Side-chain edits in a minibinder against a Rhodospirillales response regulatory domain

The target was a response regulatory domain-containing protein from Rhodospirillales.

Target sequence: MTASEAQGRLIVVVDDDPSIVEGLAMVLEAWDFQVFTALTVDDLARRLADMPGAPGLVLADHFLPGNRTGAEVVELVRGHVGRPVPAIILTGDTTPERQAEAAAAGYRLLHKPVQVPALRAAVEELFKS

Starting binder sequence: SELERILRMMIRVSRKAIRALRRARGYRAAAIRRYSIKVAEAVEEYAEEVSRMIPHAPAEEQREMRRMLREARELLRELRREIRRVGQ

Computed backbone of the complex, before any changes:
Amino acid sequence: MTASEAQGRLIVVVDDDPSIVEGLAMVLEAWDFQVFTALTVDDLARRLADMPGAPGLVLADHFLPGNRTGAEVVELVRGHVGRPVPAIILTGDTTPERQAEAAAAGYRLLHKPVQVPALRAAVEELFKS
Amino acid sequence: SELERILRMMIRVSRKAIRALRRARGYRAAAIRRYSIKVAEAVEEYAEEVSRMIPHAPAEEQREMRRMLREARELLRELRREIRRVGQ
Repeated sequence: MTASEAQGRLIVVVDDDPSIVEGLAMVLEAWDFQVFTALTVDDLARRLADMPGAPGLVLADHFLPGNRTGAEVVELVRGHVGRPVPAIILTGDTTPERQAEAAAAGYRLLHKPVQVPALRAAVEELFKS
Repeated sequence: SELERILRMMIRVSRKAIRALRRARGYRAAAIRRYSIKVAEAVEEYAEEVSRMIPHAPAEEQREMRRMLREARELLRELRREIRRVGQ
């Protein structure tokens, strides 16, 4: 594993709560990932060029400020990278409608509050370097 | 080396968790505490694994690795104190 491969373990995390973002980032770093964080869709959009590489996973809250969504985060990252990137959307609403939307878009849903073992399993399953 | 990289990560993430716990207020403190518990668990697992692996590392590196491991364990104890404090 080269230094470049260590750099390629990048996850994007977007949530409007700074403490949640910080907590998720700490856990992911403890699992040996690099984390690129943003609090809003617009903040992410402004800073995409600053990412230290192509992310292997997007982790985003379902609802974000300004009537924005985690799905917009995923599409923004996928558009920037130019290829599919796996995604996990965090939601308190797992109705069949939300599940159908996620399935149609190719996202995995995780129910909030996030259970850390479930997050670990999903990240290990979905992350692509 | 990979063991030194892991030791640096253990130290860094423990310090981040301690700082986050000290800054956290209101309902956010509960969330940070929950995540910090999992960080502490991961660091402890790494500490046990690293401790077993250091004797197999190049001899000239072992002294520094043991120093880093002691630092990581001190931070883990501090992290656990902060977790308890926030939970009270």

All structures and all changes in binding described here were computed, not measured.

The first mutant combined Y46L and P55S, and its predicted hold on the target was far tighter. In the binder's second helix, Tyr46 had hydrogen-bonded to the backbone of target Ala30, whereas Leu46 only grazed that residue. Neither Pro55 nor Ser55 made a lasting contact with the target. The contacts did not explain the gain. Leucine suits a helix and proline disrupts one, so the binder's fold may have benefited, but neither edit could be credited alone. Both were carried forward.

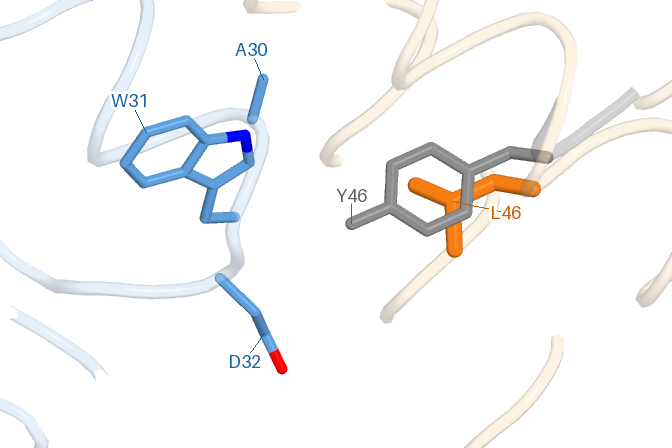
Y46L beside target Ala30, Trp31 and Asp32, with the old side chain in gray, the new one in orange and target residues in blue. The close-ups each come from a single predicted structure, whose polar contacts are dashed; the discussion ignores those that don't recur across predictions.

According to the structural model, K16N with R28W greatly decreased binding relative to the best design so far. Binder Lys16, in the first helix, had lain against target Met26 and formed a salt bridge with Glu29. Binder Arg28, in the second, had paired with target Asp17 and rested on Ser19. The mutant could not be placed reliably, plausibly because both edits removed a positive charge facing an acidic residue.

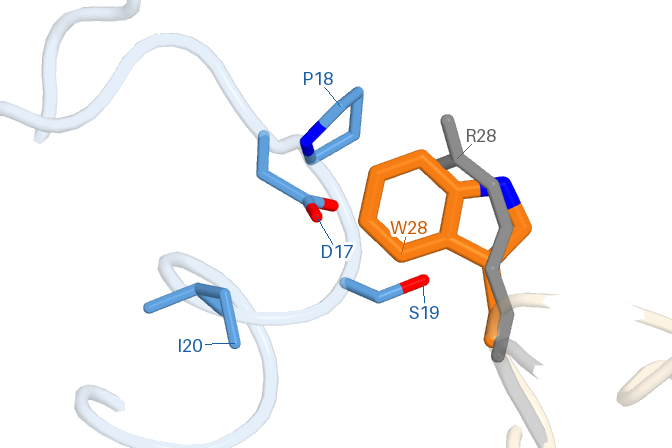
R28W, laid onto the earlier design's pose, near target Asp17, Pro18, Ser19 and Ile20.

The expected effect of E2D and I32V on affinity was detrimental. Binder position 2 had no persistent target contact as either glutamate or aspartate. Binder Ile32 had packed against target Ser19, which the shorter valine scarcely reached. That lost packing was the likelier cause, although the edits were not separated.

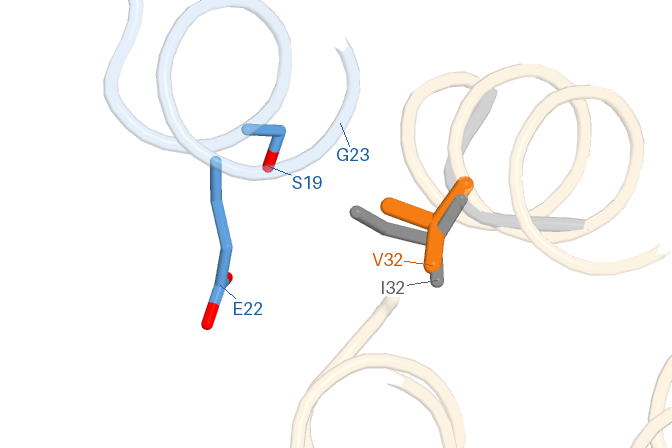
I32V beside target Ser19, Glu22 and Gly23.

With E2Q alone, the modelled hold was neither appreciably tighter nor looser. Near the start of the binder's first helix, Gln2 engaged the target no more than Glu2 had, suggesting that the charge there mattered little. The edit was not retained.

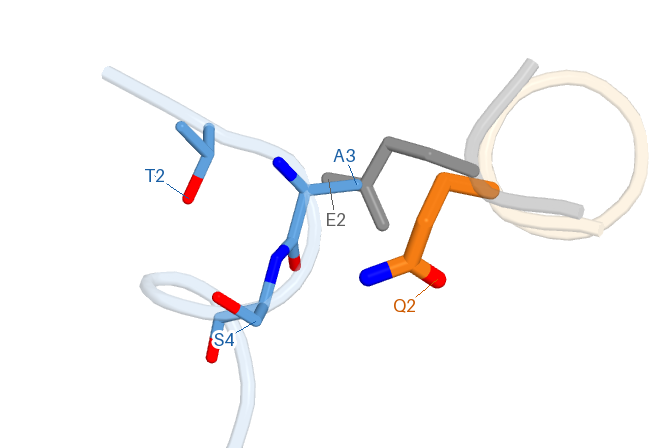
E2Q with target Thr2, Ala3 and Ser4.

In the model, A20K sharply decreased binding. Binder Ala20, in the first helix, had sat against target Met26, and the lysine mutant had no dependable binding orientation. A methyl group fits closely beside a hydrophobic methionine, where a long, charged side chain probably could not be accommodated.

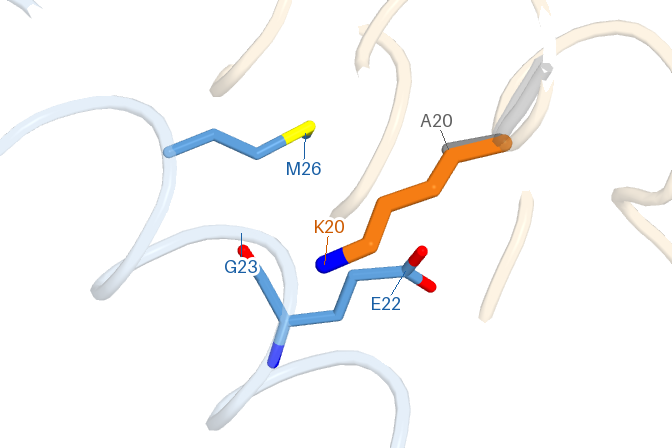
A20K, superimposed on the earlier design's pose, with target Glu22, Gly23 and Met26.

For E2R together with K16R, essentially no effect on affinity was expected. Binder Arg2 found no stable partner. Arg16 preserved the lysine's contacts with target Met26 and Glu29 and added a salt bridge to Glu22, while binder Arg23 lost its own bridge to that glutamate. Binder Met9 and Val13 also gained packing against target Glu29. One arginine seemed to have taken over from another, and the best design so far was unchanged.

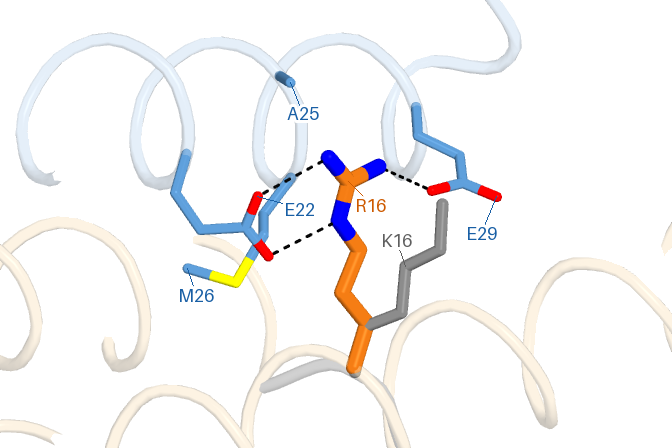
K16R among target Glu22, Ala25, Met26 and Glu29.

The edit I32K made the predicted hold far looser. Like the isoleucine, binder Lys32 lay against target Ser19, and it even added a salt bridge to Glu22, so the contacts did not account for the loss. One possibility is that drawing a charged group out of water at this position cost more than the new pairing returned.

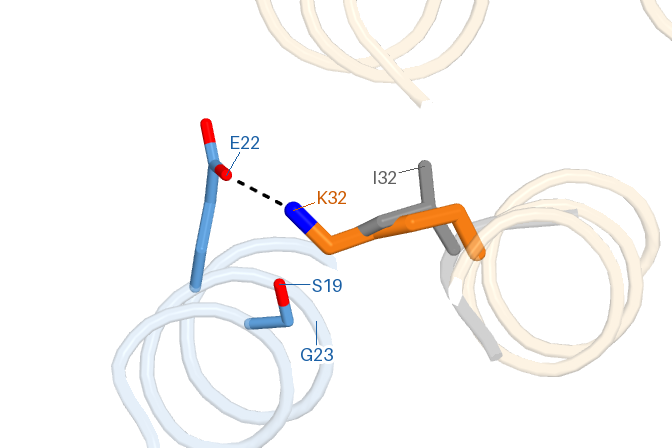
I32K next to target Ser19, Glu22 and Gly23.

The double edit R5A and R23A was computed to decrease binding greatly. These arginines, toward opposite ends of the binder's first helix, had formed salt bridges with target Asp32 and Glu22, respectively, and neither alanine maintained a contact. Packing was also lost between binder Met9 and target Asp32, and between binder Val39 and target Ala30. Charge pairing probably helped to seat the helix, although the arginines need not have contributed equally.

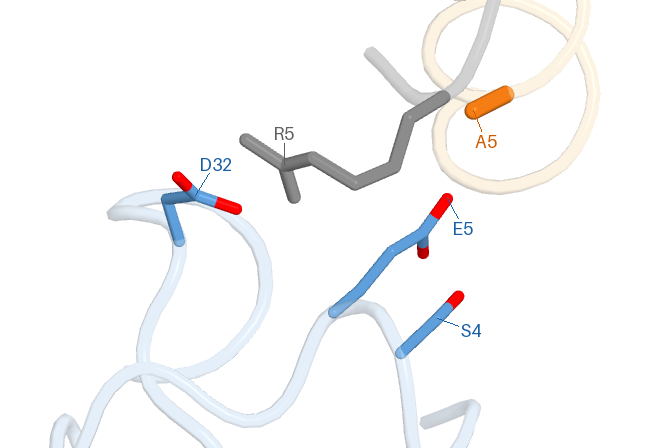
R5A with target Ser4, Glu5 and Asp32.

The predicted effect of I32Y with Y35M on affinity was strongly detrimental. Binder Tyr32 still met target Ser19 and added packing and a hydrogen bond to Glu22. Binder Tyr35 had covered target Ile20, Gly23, Leu24, Val27 and Val116, but Met35 no longer reached the valines. Among other shifts, binder Lys38 gained a hydrogen bond to the backbone of target Val114, while binder Ala20 and Arg23 parted from target Met26 and Glu22, respectively. The new contacts apparently did not compensate for this rearrangement.

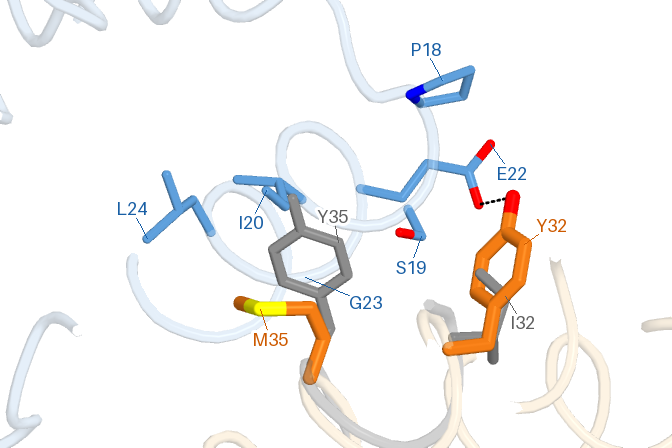
Y35M and I32Y, with the old binder laid onto the new pose, near target Ser19, Ile20, Glu22, Gly23 and Leu24.

The next mutant carried R12H and Y35V, and its computed hold was much looser. Binder Arg12 had formed a salt bridge with target Glu29, and binder Tyr35 had occupied the nonpolar patch around target Gly23 and Leu24. No trustworthy complex emerged for the mutant. Histidine is mostly uncharged and valine is a poor helix former, so either edit could have contributed.

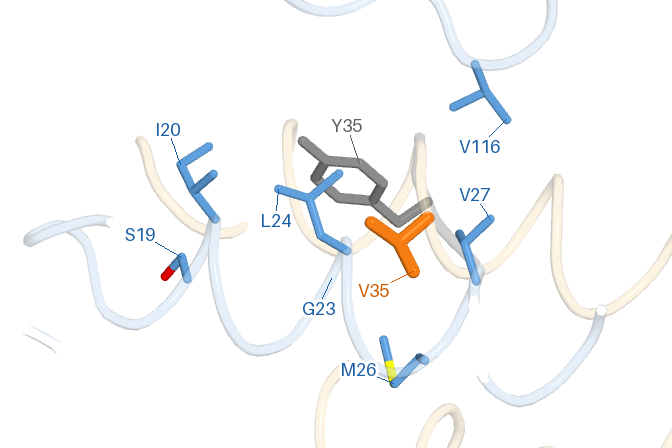
Y35V, laid onto the earlier design's pose, with target Ile20, Gly23, Leu24, Val27 and Val116.

According to the model, R28D with E45Y greatly decreased binding. Binder Arg28 had paired with target Asp17 and touched Ser19, whereas binder Glu45 had only brushed target Arg120. The mutant's placement was too uncertain to assign new contacts. Repulsion between the introduced aspartate and target Asp17 was a reasonable explanation, though a contribution from E45Y could not be excluded.

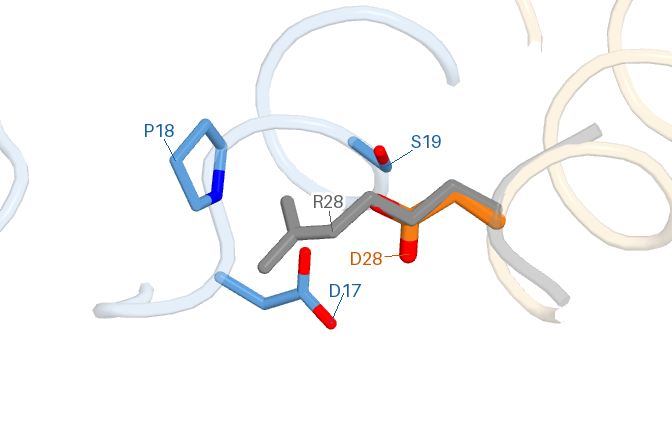
R28D, overlaid on the earlier design's pose, beside target Asp17, Pro18 and Ser19.

On its own, Y35N was expected to be highly detrimental to affinity. The binder's aromatic ring had spanned the target patch formed by Ile20, Gly23, Leu24, Val27 and Val116, and with asparagine the model did not settle on a convincing arrangement. In this design, a short polar amide with little preference for helices was apparently a poor substitute.

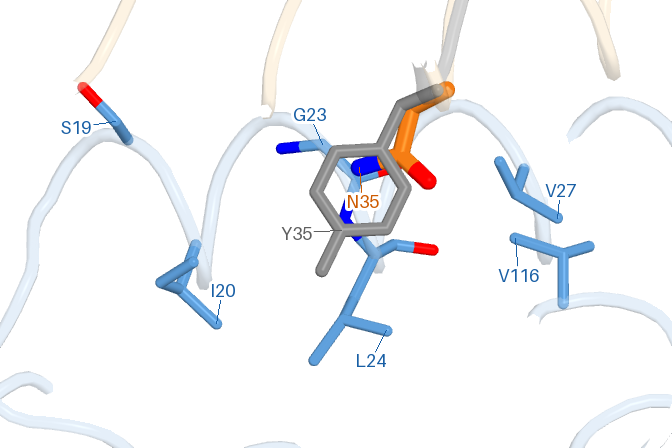
Y35N, placed on the earlier design's pose, facing target Ile20, Gly23, Leu24, Val27 and Val116.

Combining V39F with the reversion L46Y left the predicted hold far looser. Binder Val39 had nestled against target Met26, Val27 and Ala30, with binder Leu46 at the margin of Ala30. The mutant's contacts could not be established. Phenylalanine may have been too bulky for the valine's site, but restoring Tyr46 also undid part of the first mutant, so the cause remained ambiguous.

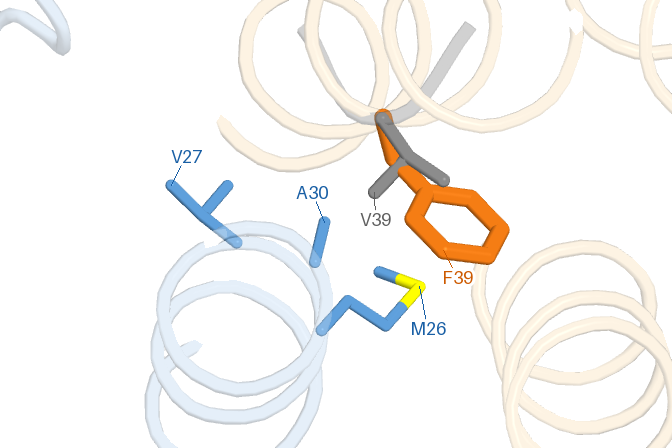
V39F with target Met26, Val27 and Ala30.

The structural model indicated that K38G increased binding. Lys38, in the binder's second helix, had leaned on target Val116, whereas Gly38 made only marginal contact with Val27 and Val116. Binder Arg34 gained a hydrogen bond to the backbone of target Val114, and binder Arg28 gained packing on target Asp17. Binder Val13 shifted from target Met26 to Glu29, and binder Tyr35 lost contact with target Val27. Removing a long, charged side chain from beside a nonpolar surface may have let the helices settle more favorably. This mutant became the best design so far.

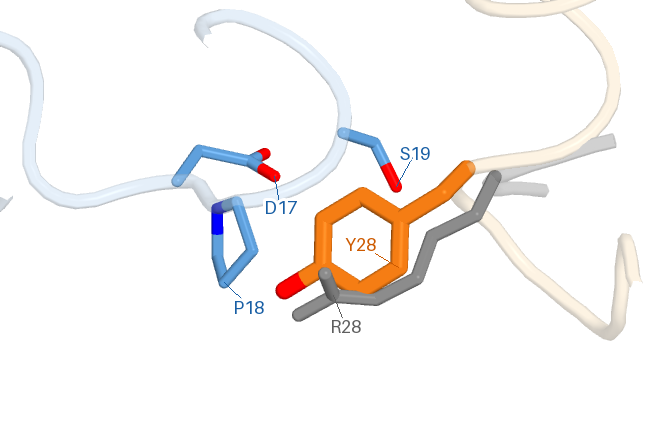
R28Y, laid onto the earlier design's pose, near target Asp17, Pro18 and Ser19.

That K38G mutant was preceded by R5F with R28Y, made on the design that still carried Lys38, and this pair's expected effect on affinity was strongly detrimental. Binder Arg5 and Arg28 had formed salt bridges with target Asp32 and Asp17, respectively, and the mutant had no reliable placement. Uncharged aromatic rings presumably could not replace those pairings. Of these two mutants, only K38G was carried forward.

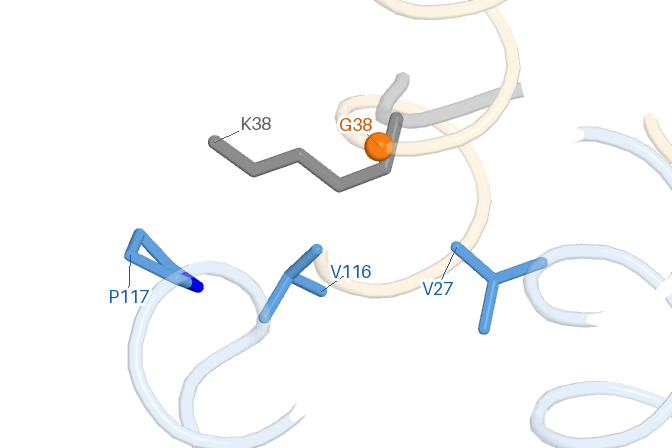
K38G beside target Val27, Val116 and Pro117.

With E45W added to the Gly38 design, the modelled hold was about as tight as before. Binder Glu45 had by then formed a salt bridge with target Arg120, whereas Trp45 made no sustained contact. The bridge therefore seemed to contribute little, as is common for ion pairs exposed to water, and the edit was not kept.

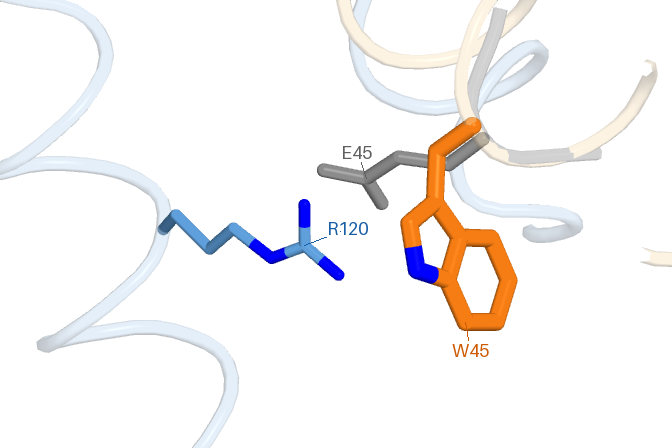
E45W with target Arg120.

According to the model, R23M with Y35S left binding essentially unaffected. Binder Met23 gave up the salt bridge to target Glu22. Binder Ser35 lost the tyrosine's contact with target Leu24 but stayed against Gly23 and hydrogen-bonded to its backbone. Binder Ile32 gained packing on target Glu22, and binder Arg34 exchanged its bond to target Val114 for contact with Pro113, while binder Arg28 lost its packing on target Asp17. The serine's hydrogen bond may have offset the missing ring, or the ring may have mattered less with Gly38 present. Neither edit was adopted.

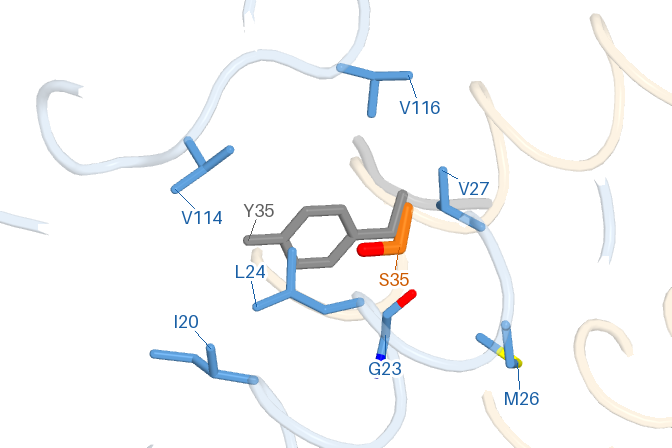
Y35S among target Ile20, Gly23, Leu24, Val27, Val114 and Val116.

The best design overall carried Y46L, P55S and K38G. It was predicted to bind far better than the starting design, and its interface was modelled with confidence.

Final binder sequence: SELERILRMMIRVSRKAIRALRRARGYRAAAIRRYSIGVAEAVEELAEEVSRMISHAPAEEQREMRRMLREARELLRELRREIRRVGQ

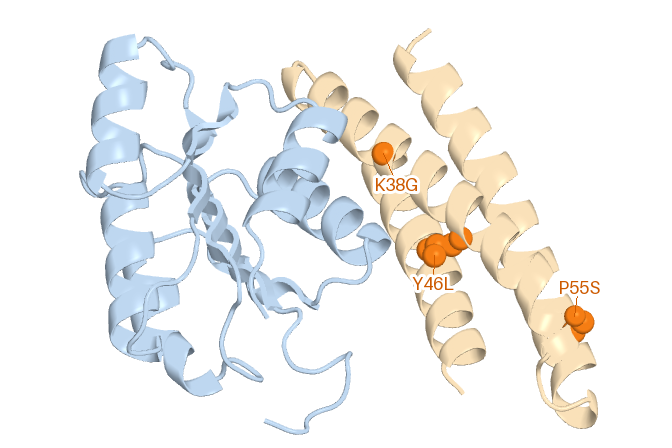
The whole final complex, with the target in pale blue, the binder in pale orange and the side chains that differ from the start as orange spheres.

Taken together, the predictions favored compact nonpolar side chains at the center of the interface and positive charges around it. Binder Met9, Val13, Ala17, Ala20, Val39 and Ala42 covered the target surface of Met26, Val27 and Ala30, and isoleucine was the preferred residue at binder position 32, against target Ser19. Binder Arg5, Lys16 and Arg28 met target Asp32, Glu29 and Asp17, respectively. Every mutant lacking one of these charges fared far worse, although each carried two edits, while arginine was tolerated at position 16. The salt bridges of binder Arg23 and Glu45 appeared more dispensable, and position 2 showed no clear preference.

Along the binder's second helix, the predictions favored glycine over lysine at position 38, and Leu46 with Ser55 as a pair. Tyrosine suited position 35, over target Gly23 and Leu24, with serine tolerated in a mutant that also had Gly38 and Met23. They disfavored lysine at binder positions 20 and 32, asparagine at 35 and, less certainly, a bulky ring at 39. An added salt bridge or hydrogen bond was not in itself a sign of tighter predicted binding.